User: The site on this target, abasic site processing protein, includes the methionine at the very start of the chain. How does my nanobody sit against it?

Target: MCGRYTLTVTLDELMVHFYSSLSGSVRHQPRFNISPSQTVLAVINDGVHNRIGPLKWGLIPSWSKDDKTALANARAETLKDKPAFKVPFARKRCLIPADSFFEWKKTEAGKQPMRIMLKSGKLFSMAGLYETWIAPDGQKINSCTIITTTANSLVAGIHHRMPVILSPQDEAVWLNRNIHDPEAALMPLLKPYPAEEMKAYPVPSLVGNARNDVPECIQQLAP

Starting nanobody: QLQLQESGPGLVKPSETLSLTCTVSGGSIDLDDYYWGWIRQPPGKGLEWIGHILSFDRKLYNPSLENRVTISVDTSKNQFSLKLSSVTAADTAVYYCARGLEDADLRDGNEIDYRGQGTLVTVSS

The predicted pose of the binder on its target:
Amino acid sequence: MCGRYTLTVTLDELMVHFYSSLSGSVRHQPRFNISPSQTVLAVINDGVHNRIGPLKWGLIPSWSKDDKTALANARAETLKDKPAFKVPFARKRCLIPADSFFEWKKTEAGKQPMRIMLKSGKLFSMAGLYETWIAPDGQKINSCTIITTTANSLVAGIHHRMPVILSPQDEAVWLNRNIHDPEAALMPLLKPYPAEEMKAYPVPSLVGNARNDVPECIQQLAP
Amino acid sequence: QLQLQESGPGLVKPSETLSLTCTVSGGSIDLDDYYWGWIRQPPGKGLEWIGHILSFDRKLYNPSLENRVTISVDTSKNQFSLKLSSVTAADTAVYYCARGLEDADLRDGNEIDYRGQGTLVTVSS
């Protein structure tokens, strides 16, 4: 699963990249170890403009009896047929900005966390789905899931799954609310990002504890 | 071939703790990509989800049982376990261990990809 990522850019950089405004009061500081159950920044299109706002990472289906089911990932291969994802795939798509993600490489000594990112070092978007769950007391929880796919040749040396990363052109298609046939237009986008545009390096094991949100989480270790 | 096998006492006295182990063979417990959990079927009733565990700090239990249930994993033995405290006759059931993909909801039995054969546990004096 994709279970850890970083967003170290400024809020202004996000707004420029997505040509977007804020959805209400948004606060952001560099984050070095984002994990499920935490509030994350996401981009949606409201029919006119892109908006950046907070979502809880861990999608709660709208029909759920409680907030206990929280799905951090959705597998691209089956999401169109899953009750939790079918409606969000058709109507409630988002982008989840990141500048890297972590996966753990199995070694003889245990598990080695690896930082995986674009060679350019640039911000990218992971494909996401969102949902609104209404509690019995009427409180709303807005939540999201990250879509995963088969790993490319770079990531496959670390883990067999990766997040779906969208190109800038595909970002706009993913956010478009007026797509006539979402399955035909959108499923082809849910593919592994080109391995030759990505890089990976080992990082300190302290990233394993989600409470460690510090720059040392992205410190490159010697080979 | 991945296989799940339940083991533990078939008879438990009221007020005691029900304890079961699931032994996984033909593969390893992978908490990164799978839910690992327990379901049960009381006599004459449908399946009831007990709970499951996913990667680090992600456990979910049935609210009706959560004060009494603990699920744990021992990766060195390739096993995971169920403990259900303070049992009554209502806890008599066939207990199954199960696996689902990380985007599965084990509350829906159709999303289980591997299940054990089940073990009957009777709660009786």
């Amino acid at each position: 699963m994709c279970g850890r990522y970083t967003l170290t850019v400024t809020l202004d950089e996000l707004m420029v990249h997505f040509y977007s405004s804020l959805s209400g009061s948004v606060r952001h500081q560099p984050r070095f170890n984002i994990s499920p159950s935490q509030t994350v920044l996401a981009v949606i299109n409201d029919g006119v403009h892109n908006r950046i706002g907070p979502l809880k990472w861990g999608l709660i289906p709208s029909w759920s009896k409680d907030d206990k089911t929280a799905l951090a990932n959705a597998r691209a291969e089956t999401l169109k047929d899953k009750p939790a994802f079918k409606v969000p795939f058709a109507r409630k798509r988002c982008l989840i900005p990141a500048d890297s993600f972590f996966e753990w490489k199995k070694t003889e000594a245990g598990k080695q966390p690896m930082r995986i990112m674009l060679k350019s070092g640039k911000l990218f978007s992971m494909a996401g789905l969102y949902e609104t769950w209404i509690a019995p007391d009427g409180q709303k929880i807005n939540s999201c899931t990250i879509i995963t796919t088969t790993a490319n040749s770079l990531v496959a040396g670390i883990h067999h799954r990766m997040p779906v990363i969208l190109s800038p052109q595909d970002e706009a298609v993913w956010l478009n609310r007026n797509i006539h046939d979402p399955e035909a237009a959108l499923m082809p986008l849910l593919k592994p990002y080109p391995a030759e545009e990505m890089k990976a390096y080992p990082v300190p094991s302290l990233v394993g504890n989600a409470r460690n949100d510090v720059p040392e989480c992205i410190q490159q270790l010697a080979p | 071939q991945l296989q799940l096998q339940e083991s533990g006492p078939g008879l438990v006295k009221p007020s005691e703790t029900l304890s079961l182990t699931c032994t996984v063979s033909g593969g390893s417990i992978d908490l990164d990509d799978y839910y690992w959990g327990w379901i049960r079927q009381p006599p004459g009733k449908g399946l009831e989800w007990i709970g499951h565990i996913l990667s680090f700090d992600r456990k979910l239990y049935n609210p009706s049982l959560e004060n009494r249930v603990t699920i744990s994993v021992d990766t060195s033995k390739n096993q995971f376990s169920l403990k259900l405290s303070s049992v009554t006759a209502a806890d008599t059931a066939v207990y199954y261990c199960a696996r689902g993909l990380e985007d599965a909801d084990l509350r829906d039995g159709n999303e289980i990809d591997y299940r054990g054969q089940g073990t009957l546990v009777t709660v009786s004096s």

Expert: All structures and effects on binding here are computed, not measured. That methionine, target M1, hydrogen-bonds through its backbone to binder D32 and D33 in CDR1 and touches binder L54 and E102. In CDR3, binder L101, E102 and D103 gather around target R75. Salt bridges link acidic binder residues to target R75, K82 and K111, and binder R107 to target D66.

User: What does the swap D108N do in the binder's CDR3?

Expert: It is predicted to improve binding. The aspartate has no stable partner, and the asparagine only grazes target P83, while binder L54 slips off target M1. Shedding an unpaired charge may help, but the contacts do not establish that. This mutant becomes the incumbent, the best design so far and the base for further swaps.

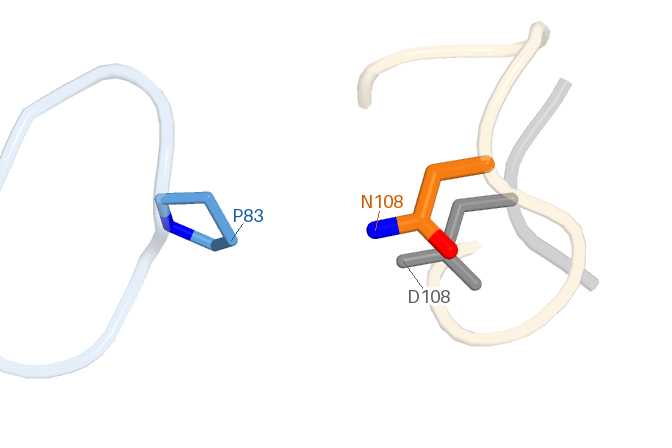
D108N beside target P83, with the old side chain gray, the new one orange and the target blue. These views use one predicted model apiece and draw its polar contacts as dashes; the text counts only contacts that most of the models share.

User: And D57G, in CDR2?

Expert: Predicted binding is stronger, so the glycine is carried forward. Neither residue holds a contact with the target. Elsewhere, binder E111 settles against target K82, and binder D33 loses its hydrogen bond to target H160. The benefit may be indirect, since glycine allows backbone shapes that other residues resist.

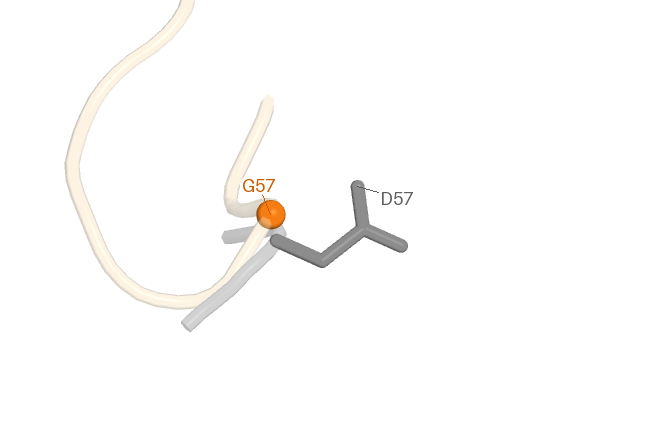
D57G, with no target residue near enough to draw.

User: What about R58Y next door?

Expert: It is predicted to impair binding severely. Binder R58 only brushes target P36 in the incumbent, yet the tyrosine mutant cannot be placed reliably on the target. So light a contact does not explain so large a loss. The arginine stays.

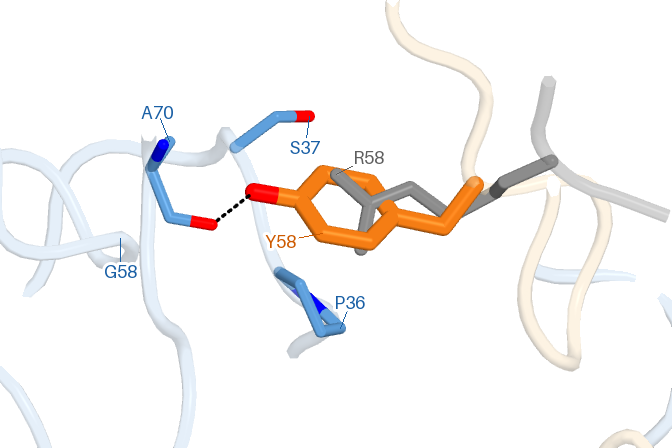
R58Y with target P36, S37, G58 and A70.

User: How does E102I in CDR3 fare?

Expert: This swap is computed to be highly unfavorable and is dropped. Binder E102 lies against target M1 and R75 and forms a salt bridge with that arginine. Isoleucine cannot pair with a charge, which may be the trouble, but the mutant has no dependable bound structure to inspect.

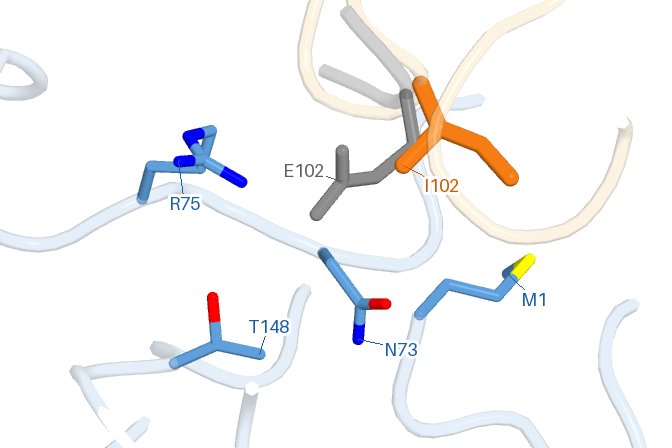
E102I laid onto the earlier design's pose, with target M1, N73, R75 and T148.

User: What happens with S55R in CDR2?

Expert: Predicted binding strengthens, making this the incumbent. The serine scarcely reaches target M1, whereas the arginine rests on it, hydrogen-bonds to its backbone and forms a salt bridge with target E103. Its length and positive charge seem to suit this spot. Binder D33 regains its hydrogen bond to target H160, while binder D32 loses its backbone bond to target M1.

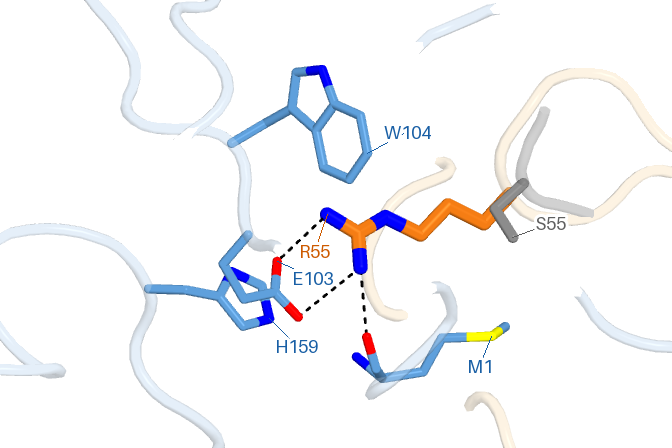
S55R with target M1, E103, W104 and H159.

User: And the neighboring swap, L54Y?

Expert: Predicted binding is weaker, so the leucine remains. Neither the incumbent's leucine nor the tyrosine makes a lasting contact with the target, leaving the loss unexplained.

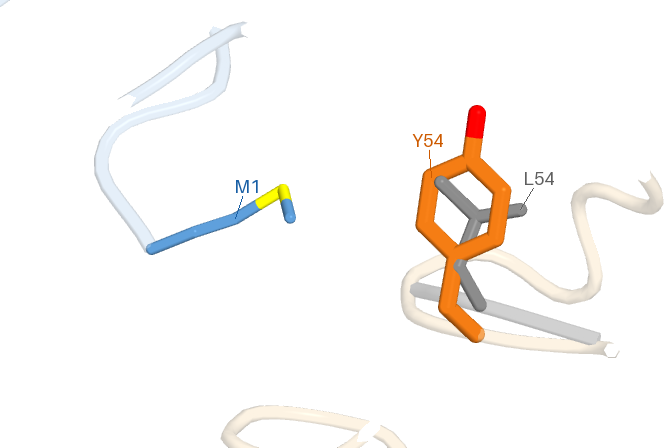
L54Y near target M1.

User: What does F56G do in the same loop?

Expert: It is predicted to impair binding greatly and is not kept. The ring of binder F56 nestles against target G3, R4 and W104, and glycine holds none of them. Framework residue P63 of the binder also comes away from target D66 and K68. The ring probably supplies a broad packing surface that helps seat the nanobody.

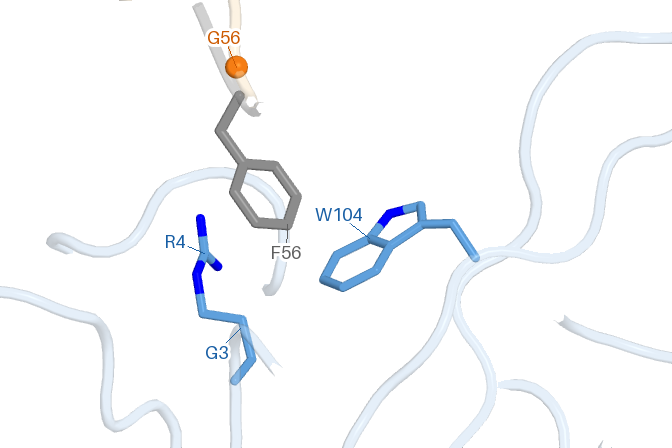
F56G with target G3, R4 and W104.

User: Suppose Y35V in CDR1 comes together with L60Y in CDR2?

Expert: The pair is computed to be favorable, and both join the incumbent. Binder position 35 gives up a faint touch on target L71. At position 60, where leucine only skims target K68, the larger tyrosine lies against K68 and T69. Binder R107 trades its salt bridge with target D66 for a hydrogen bond to S64 and packing on T69, and binder D33 gains a hydrogen bond to target H159. The tyrosine's packing is a plausible contributor, but neither swap can take the credit alone.

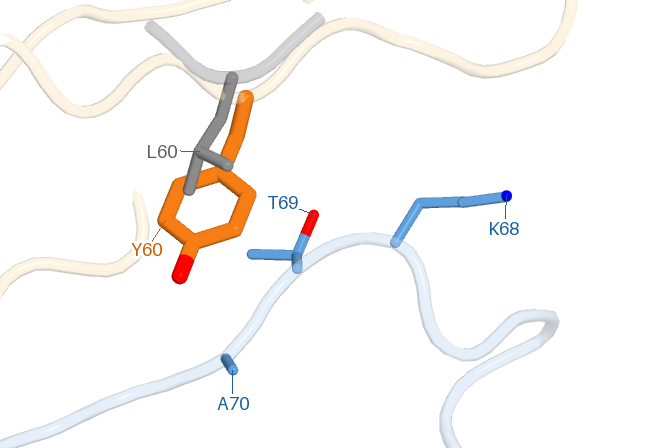
L60Y with target K68, T69 and A70.

User: What about L101D with D103Y, both in CDR3?

Expert: Predicted binding is far weaker, and the incumbent stands. Binder L101 leans on target R75. Binder D103 sits against target A74 and R75, hydrogen-bonds to the R75 backbone and pairs with the charge of target K82. The mutant yields no trustworthy placement. Lost packing, a lost salt bridge or tyrosine's bulk could each be responsible, and the two swaps cannot be separated.

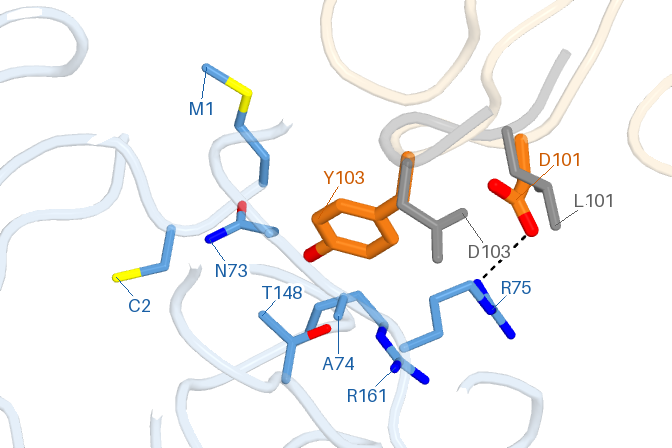
L101D and D103Y with target residues including N73, A74, R75 and R161.

User: How does E102L compare with the incumbent?

Expert: It is computed to be strongly unfavorable and is set aside. Leucine still touches target M1 but loses both the packing and the salt bridge with target R75. Binder R107 also leaves target T69 and returns to D66. As with isoleucine, a hydrophobic side chain appears to be a poor substitute for the acid.

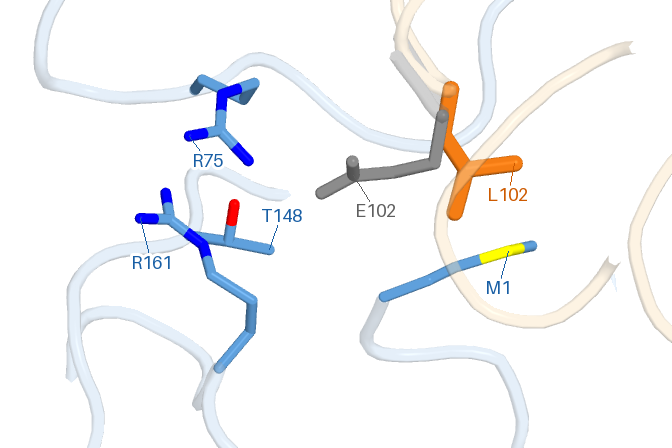
E102L with target M1, R75, T148 and R161.

User: And R107N, further along CDR3?

Expert: That swap is predicted to impair binding. Binder R107 hydrogen-bonds to target S64 and lies along T69, while asparagine keeps no steady hold, probably because it is too short. The incumbent retains arginine.

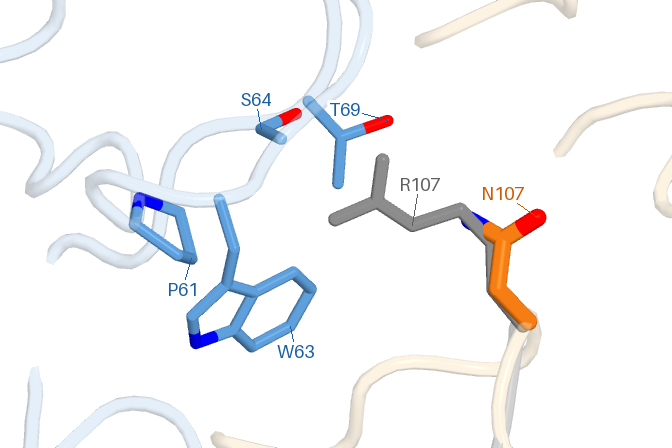
R107N with target P61, W63, S64 and T69.

User: What if Y60L and N108D restore two of the binder's starting residues?

Expert: Predicted binding is much weaker, so neither is adopted. Leucine merely grazes target K68 and A70, where tyrosine packs against K68 and T69. Binder position 108 brushes target P83 either way. Binder D33 loses its hydrogen bond to target H159, though binder D103 gains packing on target K82 and F85. The result agrees with the earlier gains, without showing how much each reversal costs.

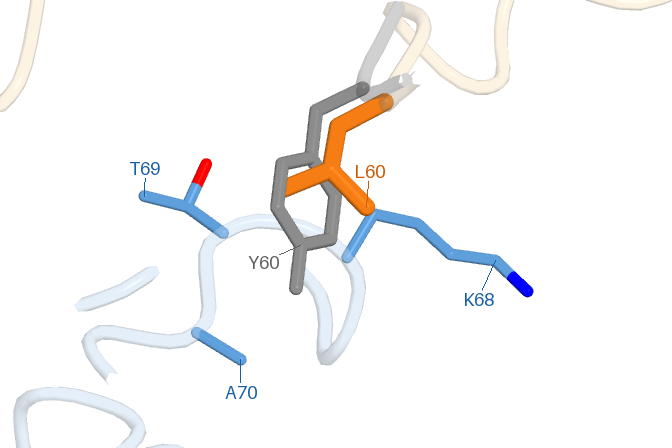
Y60L with target K68, T69 and A70.

User: What does the binder make of E102Q?

Expert: The swap is computed to be unfavorable, though less so than isoleucine or leucine. Glutamine has nearly the shape of glutamate but no charge, and it keeps target M1 while losing R75. Together, these mutants suggest that the negative charge matters and that a similar polar shape only partly compensates. Glutamate stays.

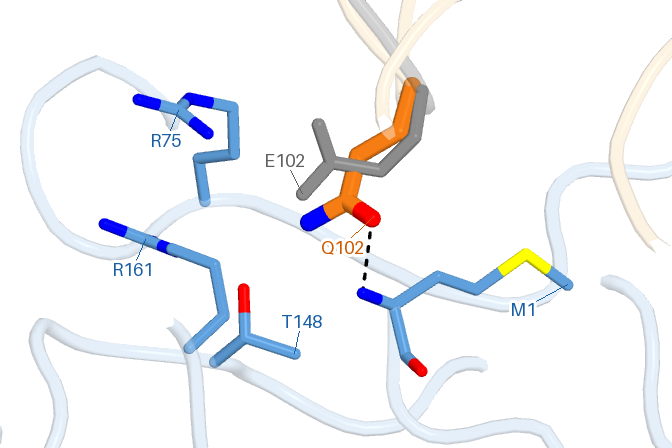
E102Q with target M1, R75, T148 and R161.

User: How about V35S in CDR1 plus R55S in CDR2?

Expert: Together they are predicted to impair binding, and the incumbent is unchanged. Binder position 35 has no stable contact in either form, while serine at 55 gives up target M1 and E103. Binder F56 shifts from target R4 and W104 toward M1 and P36, binder R107 leaves target T69, and binder E66 gains a salt bridge with target K68. Losing the arginine is a plausible cause, but V35S may contribute.

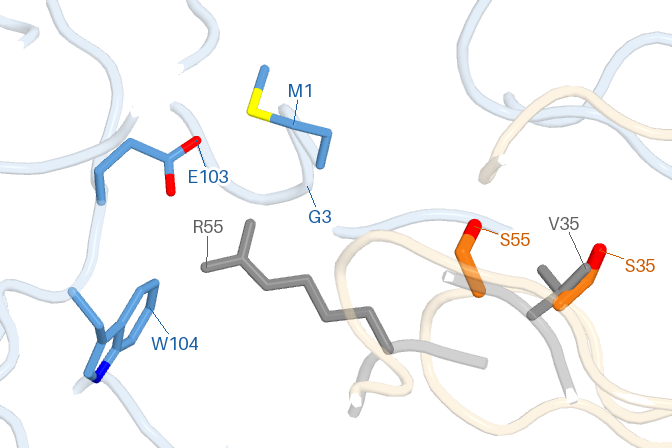
R55S and V35S with target M1, G3, E103 and W104.

User: What comes of D33F in CDR1?

Expert: Weaker predicted binding, so the aspartate is retained. Phenylalanine still rests against target H160 but cannot make the side-chain hydrogen bond to target H159. A new salt bridge from binder E102 to target R161 does not rescue the mutant. These histidines seem to prefer a small polar partner.

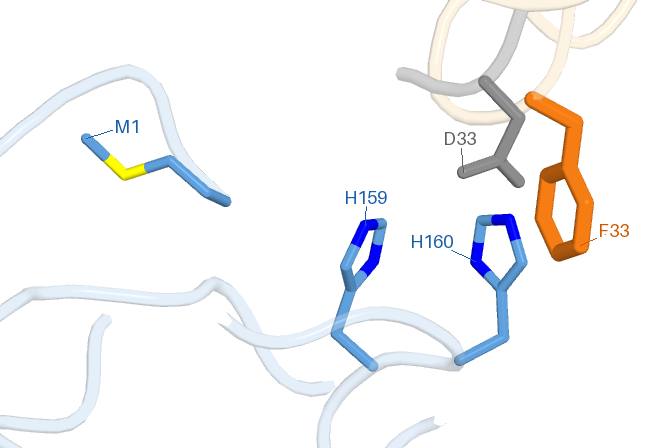
D33F with target M1, H159 and H160.

User: And R55F in CDR2?

Expert: This mutant is computed to be unfavorable and is not carried forward. The ring preserves packing on target M1 but loses the hydrogen bond to its backbone and the salt bridge with target E103. Binder Y60 and R107 both leave target T69, although contacts appear from binder D33, E66 and D103 to target M1, K68 and F85, respectively. Taken with serine, this suggests that position 55 benefits from arginine's polar, charged tip as well as its reach.

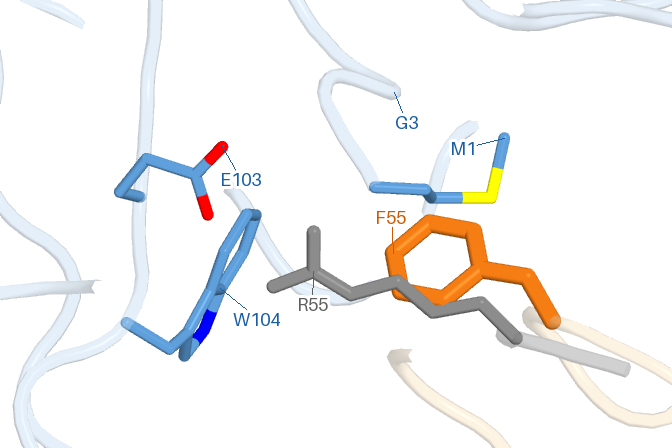
R55F with target M1, G3, E103 and W104.

User: Which design comes out best overall?

Expert: The incumbent carrying Y35V, S55R, D57G, L60Y and D108N. Its predicted binding is far stronger than that of the start, and its interface is modelled with confidence.

Final nanobody: QLQLQESGPGLVKPSETLSLTCTVSGGSIDLDDYVWGWIRQPPGKGLEWIGHILRFGRKYYNPSLENRVTISVDTSKNQFSLKLSSVTAADTAVYYCARGLEDADLRNGNEIDYRGQGTLVTVSS

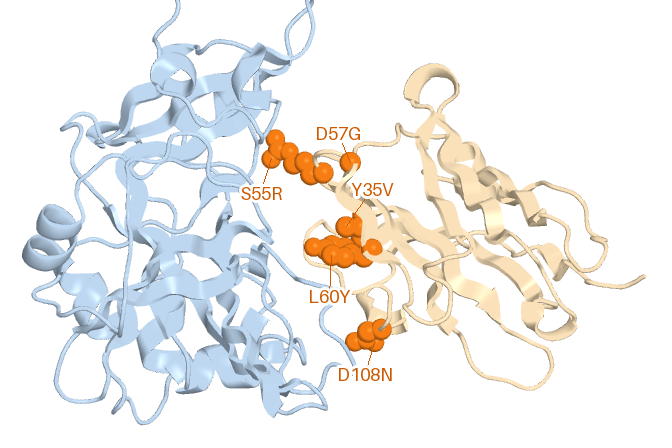
The whole final complex, with the target pale blue, the binder pale orange and side chains that differ from the start as orange spheres.

User: So what does this target want from a binder?

Expert: The predictions favor acids facing its basic residues: binder E102 at target R75, binder D103 and E111 at target K82, and binder D32 at target K111. The evidence is clearest for E102, since D103 changes only alongside L101, which packs against target R75, and the other two acids are untested.

In CDR2, they favor arginine at 55 to span target M1 and E103, a ring at 56 against target G3, R4 and W104, and arginine at 58, which ends up hydrogen-bonded to the backbone of target P36. Tyrosine at 60 also looks useful against target K68 and T69, though only paired swaps support it. Elsewhere they prefer aspartate at binder 33 for target H159 and H160, and a long arginine at binder 107 for target S64 and T69. Binder G57 and N108 do better than aspartates despite making little or no contact.

The predictions argue against neutralizing binder E102, stripping the ring from F56, shortening R107, or putting tyrosine at 54 or 58. They also disfavor hydrophobic replacements at binder 33, 55 and 102, which can preserve some packing but give up the hydrogen bonds or salt bridges those positions supply.